# Fitting an antibody to the charges and rings of a tRNA-intron lyase

A surface that mixes charged side chains with aromatic rings poses an awkward problem. Covering the rings is usually favorable, but covering a charge strips away its water, and a binder has to offer something in return. Here an antibody Fv faces such a site on the tRNA-intron lyase of a Thermoproteota archaeon. All structures and binding outcomes below are computed, and none has been checked by experiment.

The target sequence is: MKYNVTLNEKEKLYLPLELSRNLYEAGYGFVGDNYLYLEPYEALYLLYKNKASIIKDGKPLSFEEAFKILSKNTSKLWERFVVYMHLREKNYIVRKGYGEDYDFLLYDKGSNYKEAYAKYIVTILREGLSISIGKLDEMLDFARRMRKELIIAIIDGNGDVSFYKASKVKII

The starting Fv is: VH: QVQLQQSAAELARPGASVKMSCKASGYIITGYDMHWVKQRPGQGLEWIGYIYPSSGGTEYNQNFKDKTTLTADKSSSTAYMQLNSLTSEDSAVYYCARDDEHGTLAYWGQGTLVTVSA VL: DIVLTQSPASLAVSLGQRATISCRASESVKGSGYLLLNWFQQTPGQPPKLLIYGATNLQSGVPARFSGSGSGTDFSLNIHPMEEDDTAMYFCQQNLSMPPTFGGGTKLEIK

Structure prediction before any mutation:
Amino acid sequence: MKYNVTLNEKEKLYLPLELSRNLYEAGYGFVGDNYLYLEPYEALYLLYKNKASIIKDGKPLSFEEAFKILSKNTSKLWERFVVYMHLREKNYIVRKGYGEDYDFLLYDKGSNYKEAYAKYIVTILREGLSISIGKLDEMLDFARRMRKELIIAIIDGNGDVSFYKASKVKII
Amino acid sequence: QVQLQQSAAELARPGASVKMSCKASGYIITGYDMHWVKQRPGQGLEWIGYIYPSSGGTEYNQNFKDKTTLTADKSSSTAYMQLNSLTSEDSAVYYCARDDEHGTLAYWGQGTLVTVSA
Amino acid sequence: DIVLTQSPASLAVSLGQRATISCRASESVKGSGYLLLNWFQQTPGQPPKLLIYGATNLQSGVPARFSGSGSGTDFSLNIHPMEEDDTAMYFCQQNLSMPPTFGGGTKLEIK
């Protein structure tokens, strides 16, 4: 069964909750009123996997058409889509992160995202960019406060992703 | 339906101890921190501390470190707070509250009133 | 500790009008692009109820007439239109710096 996701003039992606309960149970989107709202990378992933159509003005969009429209007002959409896809292909539940520096929440395999904290915060960096030690320390402290470990996802020029777990070691 | 049911009001004398409970339902208690908050009339809300029932780990506001002990019983899905060496300053309503992924106190118990009188 | 100062301490607003409550933090409550400032409503005899998290995000089940704004140290809760059920105490709360702290509260009532 193929889901029909509506893309409206405000670039919101949604479908009726009663027709998408399985998506919500699998960790896609958030509920508002009687609708399930999807992040751009969530809808694009479902489109890529041929599990959903994205419908604008009554017409289904190709992946390229949908990406072009969504990327106009969504920063880092390509990077987020690539990393999201890699994690979902490994059967992780991946949910929206805390903002620009915290791209995703990643749940441990076998955990119910509705019954426990996410295990990790995922931060995306493109290959060739750097992060200061001060910034890294700030991110590690924030992750610890949110009961999580920090993963840095590095995207290379070919779209391959490497994942690194970051931690601060106390030498005694 | 996350629900936090707190124990009944307590009337105590100065110097005594009281132990109140917060029974959780609608979720697995080991999944989230359980916080405790004090509310005195006219003084607003004051954070006491939390317990993570999975590990038994706790964090306390320094103002309550020597006053309170937080514990949890995973098998009964119940968190506990004990107040020691009671004084009139401890007369208040005490809430348990569960946090969430956003770092907020999203779910609250109905409160337990503690009255300390000579 | 981060001190949260709310103003006004008391506010009376006519039905259908706009109510605005301010919260000022003694230090920034922004952690790496995330605002750890929340708003609670409390009616007499009831526990606090979460309205707004992360300064601007409406909690599930809260009416859309509630909204939050602000950044850094200055935050506002806005209620428009004012309804009878909105008579309550309102508290801001920060959770960036330990210990978490609350504002002193603002009493809101119908004029």

Numbering runs sequentially along each chain and follows no antibody scheme. At the start, the heavy chain gathers around target Y117, R147 and K148, while the light chain meets a helix bearing target E138, F142 and R145. Each variant is built on the incumbent, the best design so far, and compared with it.

## The target helix and the loop beside it

The light-chain L96->F variant brings no real predicted gain or loss. This CDR-L3 residue hydrogen-bonds to target R145 through its backbone, which either amino acid can supply. Light-chain S32 loses a hydrogen bond to target D101 at no evident cost, and the incumbent stays.

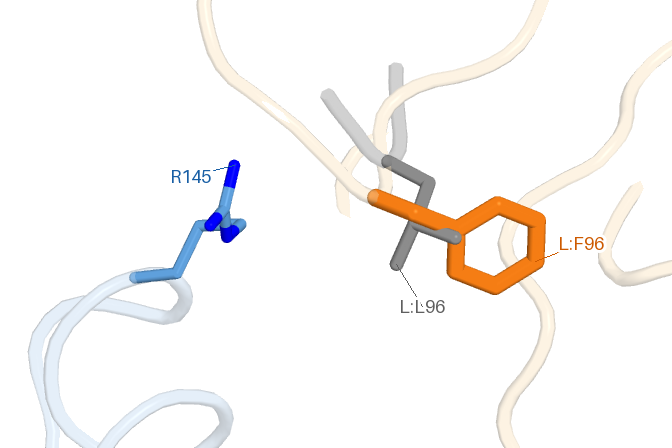
Light-chain L96->F beside target R145, with the old side chain in gray, the new one in orange and the target in blue. Dashes in these pictures mark polar contacts in a single prediction; the discussion ignores those that don't recur across predictions.

What heavy-chain E101->R does to predicted binding is reduce it. The glutamate, in CDR-H3, forms a salt bridge with target K148, rests against Y117, and hydrogen-bonds to Y107 and the backbone of A118. Its own backbone bonds to target Y98. The arginine variant cannot be placed reliably, so its contacts are unknown, though a positive charge near a lysine is a plausible problem.

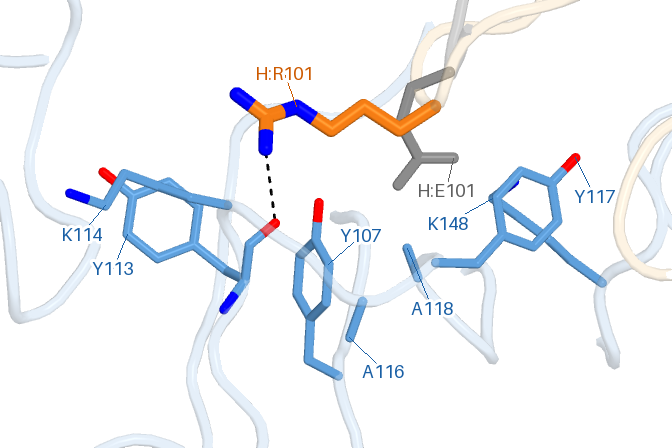
Heavy-chain E101->R among target Y107, Y117, A118 and K148.

The light-chain G31->F variant outperforms the incumbent in modelled binding. Glycine, in CDR-L1, only grazes target Y102, E138 and F142, whereas phenylalanine lies against D141, F142 and R145 on the helix. The ring probably helps by covering surface that glycine leaves open.

Elsewhere, light-chain S32 gains contact with target F142 and loses its bond to target D101. Heavy-chain Y32 and light-chain S60 gain hydrogen bonds to the target backbone at Y117 and V31, respectively. The replacement is carried forward.

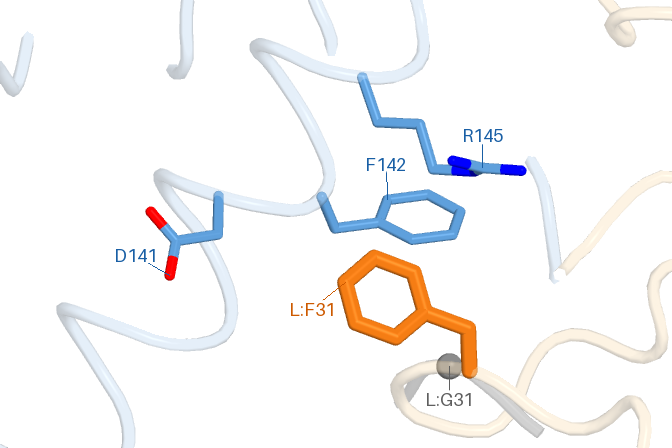
Light-chain G31->F with target D141, F142 and R145.

## CDR-H3 and the neighboring light-chain loops

If heavy-chain H102->L goes ahead, the incumbent is predicted to remain the better binder. Both side chains touch target Y98, and the only contact lost is the bond from heavy-chain Y32 to the backbone of target Y117. The contacts explain little here, although a flat ring may suit the tyrosine better than a branched chain does.

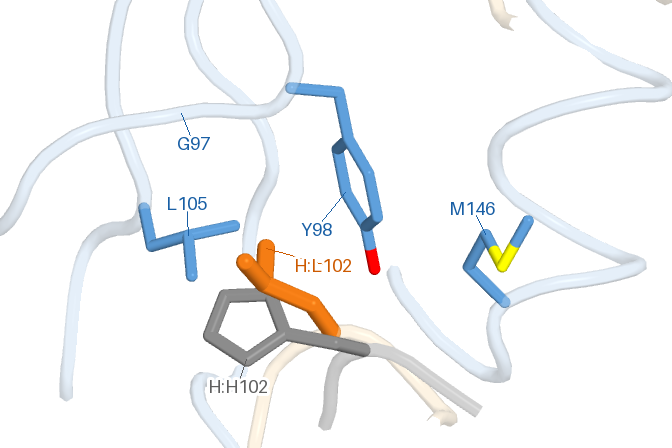
Heavy-chain H102->L near target G97, Y98, L105 and M146.

Given heavy-chain E101->L, the variant is expected to fall far short of the incumbent. The glutamate at this stage nestles among target L105, Y107 and Y117, still bonding to Y107 and the backbone of A118. With leucine, no trustworthy pose emerges. Its side chain cannot form hydrogen bonds, which suggests that hydrophobic bulk alone does not satisfy this pocket.

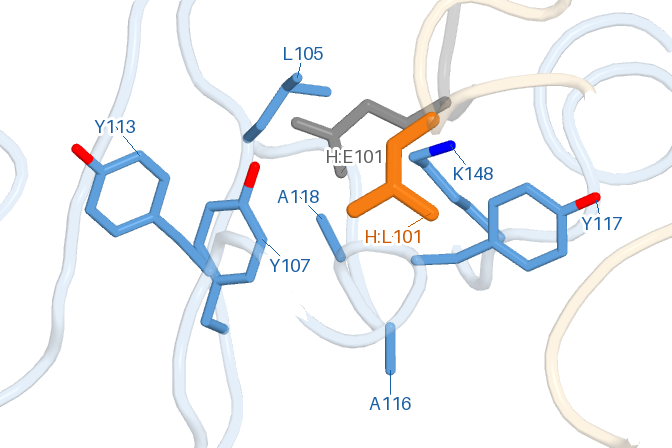
Heavy-chain E101->L, laid onto the earlier design's pose, among target L105, Y107, Y117, A118 and K148.

The variant pairing heavy-chain H102->Y with light-chain N57->D is predicted to be affinity-enhancing. Tyrosine keeps histidine's contact with target Y98, reaches L105 and hydrogen-bonds to the backbone of K96. In CDR-L2, an asparagine that hardly meets target K96 becomes an aspartate that forms a salt bridge with it.

Heavy-chain E101 also gains packing against target A118, while heavy-chain Y32 loses its bond to the target Y117 backbone. Both replacements make chemical sense, but they arrive together, so neither can claim the credit. Both join the incumbent.

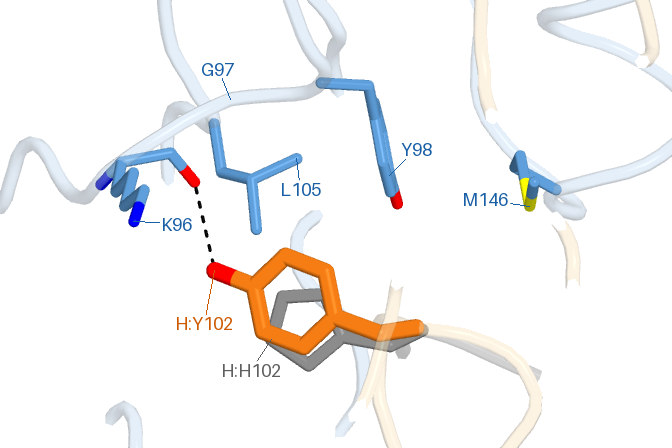
Heavy-chain H102->Y with target K96, Y98 and L105.

The light-chain S32->V variant is one to drop, with far weaker predicted binding. Serine hydrogen-bonds to target Y102 and E138. Valine still touches both and trades contact with target F142 for K135, but it makes neither bond. Covering those polar groups without a hydroxyl to partner them is the likely cost.

Light-chain F31 also slips off target R145, and light-chain Y34 off M146. New heavy-chain contacts with target F30 and R147 do not make up the difference.

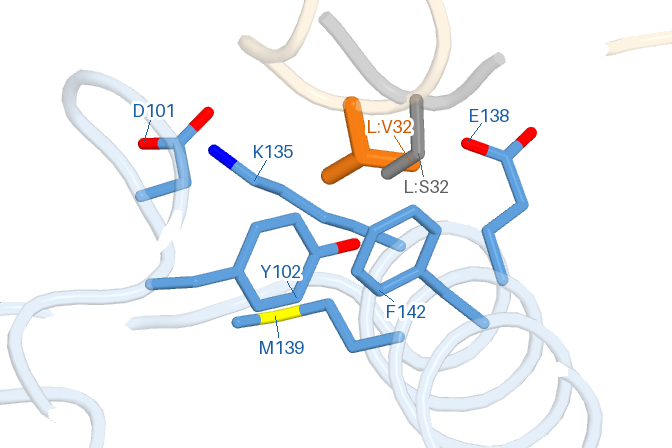
Light-chain S32->V among target Y102, K135, E138 and F142.

The computed effect of heavy-chain Y102->Q is to weaken binding. Glutamine preserves the bond to the backbone of target K96 but gives up the packing against Y98 and L105. Next door, heavy-chain E101 loses its hold on target Y117 and A118, though the light-chain S32 backbone gains a bond to target E138. Together with the leucine result, this points to a preference for an aromatic ring, and tyrosine stays.

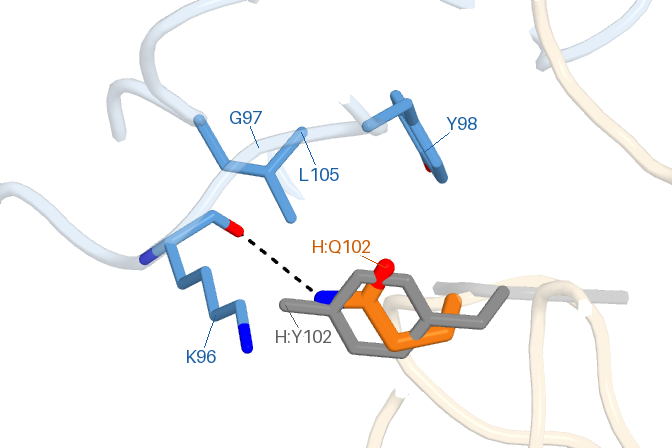
Heavy-chain Y102->Q beside target K96, G97, Y98 and L105.

## Around target Y117, R147 and K148

In predicted binding, the heavy-chain E101->K variant underperforms the incumbent by a wide margin. Lysine retains the backbone hydrogen bond to target Y98 and the contact with Y117. Gone are the salt bridge to target K148 and the bonds to Y107 and A118, and contacts shift in the other loops too. A positive amine cannot accept hydrogen bonds as a carboxylate does, and it probably repels target K148.

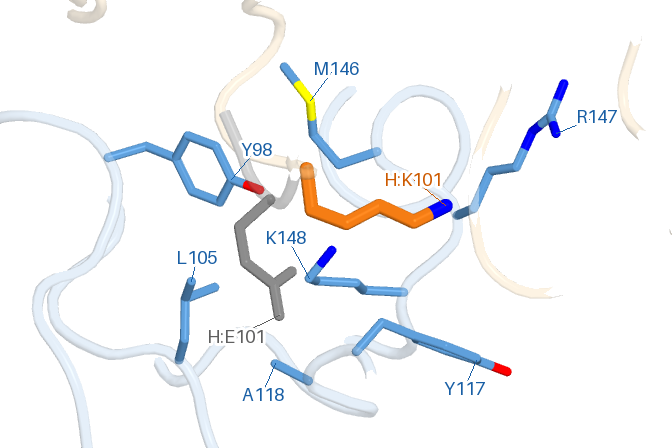
Heavy-chain E101->K with target Y98, Y117, A118 and K148.

If heavy-chain E101->D goes ahead, the incumbent is expected to be outperformed. Aspartate keeps glutamate's contacts, salt bridge included, and adds both packing against target K148 and a hydrogen bond to it from its own backbone. The light-chain S32 backbone also gains a bond to target E138.

Since arginine, leucine and lysine all fare worse, the pocket seems to want a carboxylate, and the shorter side chain apparently fits more snugly. Aspartate is carried forward.

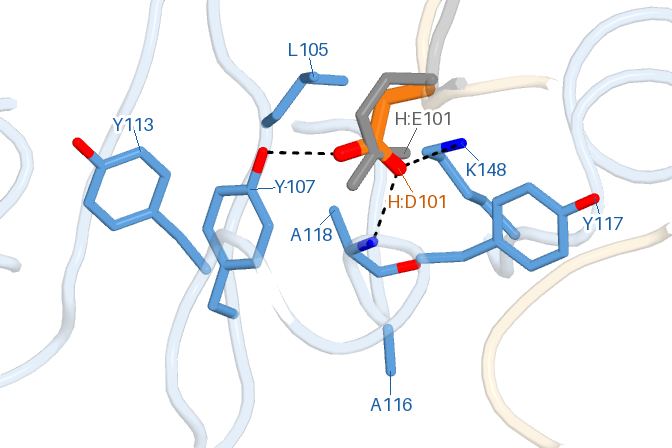
Heavy-chain E101->D among target L105, Y107, Y117, A118 and K148.

Given heavy-chain D33->E, the variant is expected to surpass the incumbent in binding. Either acid at this CDR-H1 position forms a salt bridge with target R147 and bonds to Y117 through its own backbone. Glutamate gives up the side-chain bond to target Y117 but lies against R147, and heavy-chain Y52 gains contact with Y117.

The extra methylene may provide the reach to run alongside the arginine, so the best length for an acid seems to depend on its surroundings. This variant becomes the incumbent.

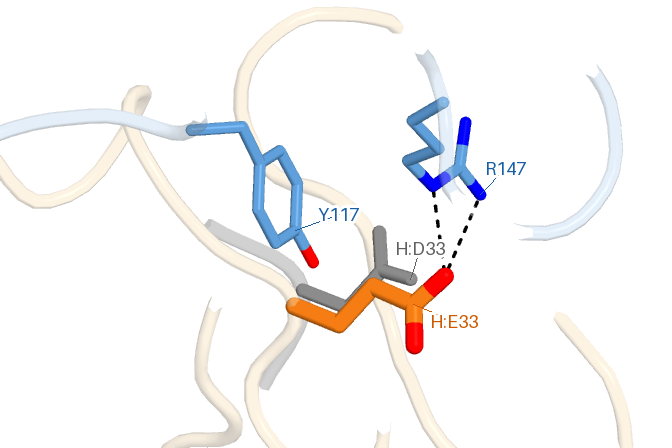
Heavy-chain D33->E beside target Y117 and R147.

## The light chain, from target strand to helix

The light-chain L58->V variant is classed as roughly affinity-neutral in the prediction. Leucine and valine alike only brush target F30 from CDR-L2, so there is little to win or lose. Leucine stays.

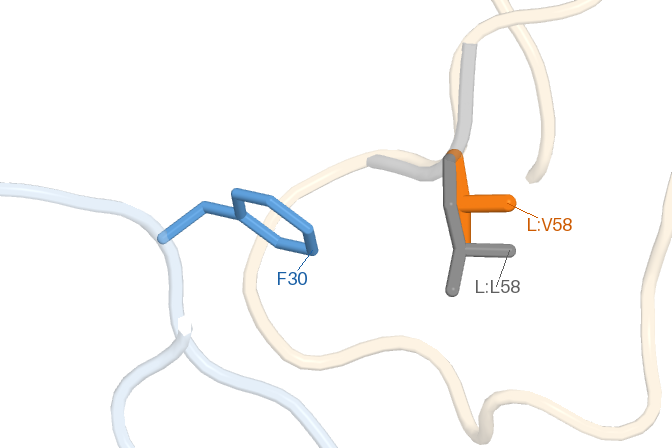
Light-chain L58->V near target F30.

The light-chain S60->T variant shows no appreciable gain or loss in modelled binding. Threonine keeps serine's contact with target F30 and its bond to the backbone of V31, but loses the hydrogen bond to Y24. That bond may be worth little, and the incumbent is unchanged.

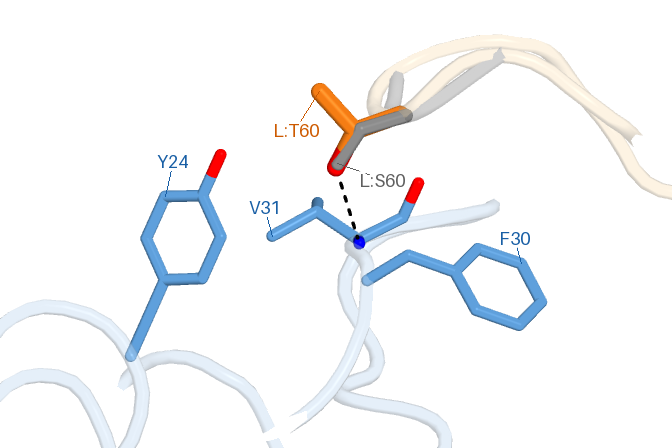
Light-chain S60->T with target Y24, F30 and V31.

What light-chain L36->F does to predicted binding is improve it. Leucine, in CDR-L1, scarcely reaches target R145 and M146, while phenylalanine settles against F142 and M146. Aromatic and methionine side chains are good partners for a ring, which likely fills a gap here.

Light-chain F31 gains contact with target E138, while light-chain S32 loses contact with F142 and the light-chain N95 backbone loses its bond to R145. The replacement is kept.

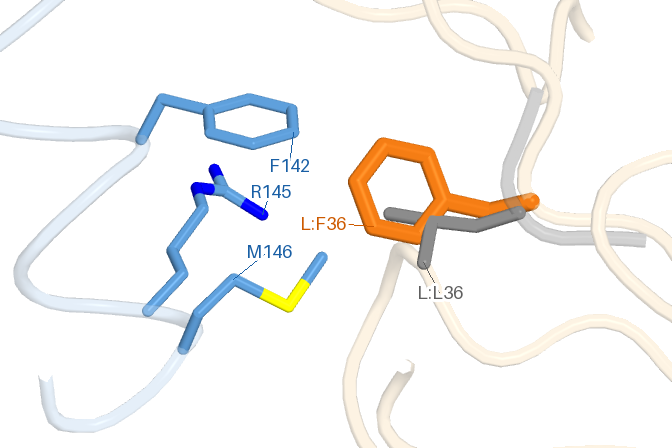
Light-chain L36->F with target F142, R145 and M146.

## The interface as a whole

The best design combines heavy-chain D33->E, E101->D and H102->Y with light-chain G31->F, L36->F and N57->D. It is predicted to bind far better than the starting Fv, and its interface is modelled with confidence.

Its sequence is: VH: QVQLQQSAAELARPGASVKMSCKASGYIITGYEMHWVKQRPGQGLEWIGYIYPSSGGTEYNQNFKDKTTLTADKSSSTAYMQLNSLTSEDSAVYYCARDDDYGTLAYWGQGTLVTVSA VL: DIVLTQSPASLAVSLGQRATISCRASESVKFSGYLFLNWFQQTPGQPPKLLIYGATDLQSGVPARFSGSGSGTDFSLNIHPMEEDDTAMYFCQQNLSMPPTFGGGTKLEIK

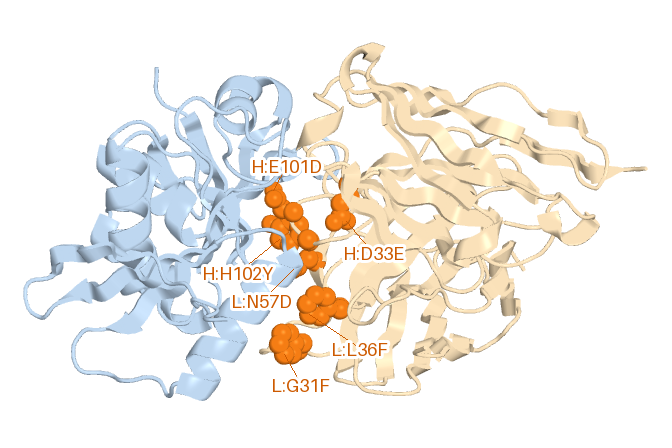
The whole final complex, with the target in pale blue, the binder in pale orange and the side chains that differ from the start as orange spheres.

The predictions favor acids facing this target's positive charges: aspartate at heavy-chain 101 for K148, and glutamate at heavy-chain 33 for R147. Aspartate at light-chain 57 pairs with target K96, though its separate worth is untested. They also favor rings over hydrophobic surface, with tyrosine at heavy-chain 102 against target Y98 and L105, and phenylalanines at light-chain 31 and 36 around target F142. Light-chain 32 appears to need a small side chain that can hydrogen-bond, while the replacements tried at light-chain 58, 60 and 96 make little difference.

The changes to avoid, by the same predictions, are a positive or purely hydrophobic side chain at heavy-chain 101, loss of the ring at heavy-chain 102, and loss of the hydroxyl at light-chain 32.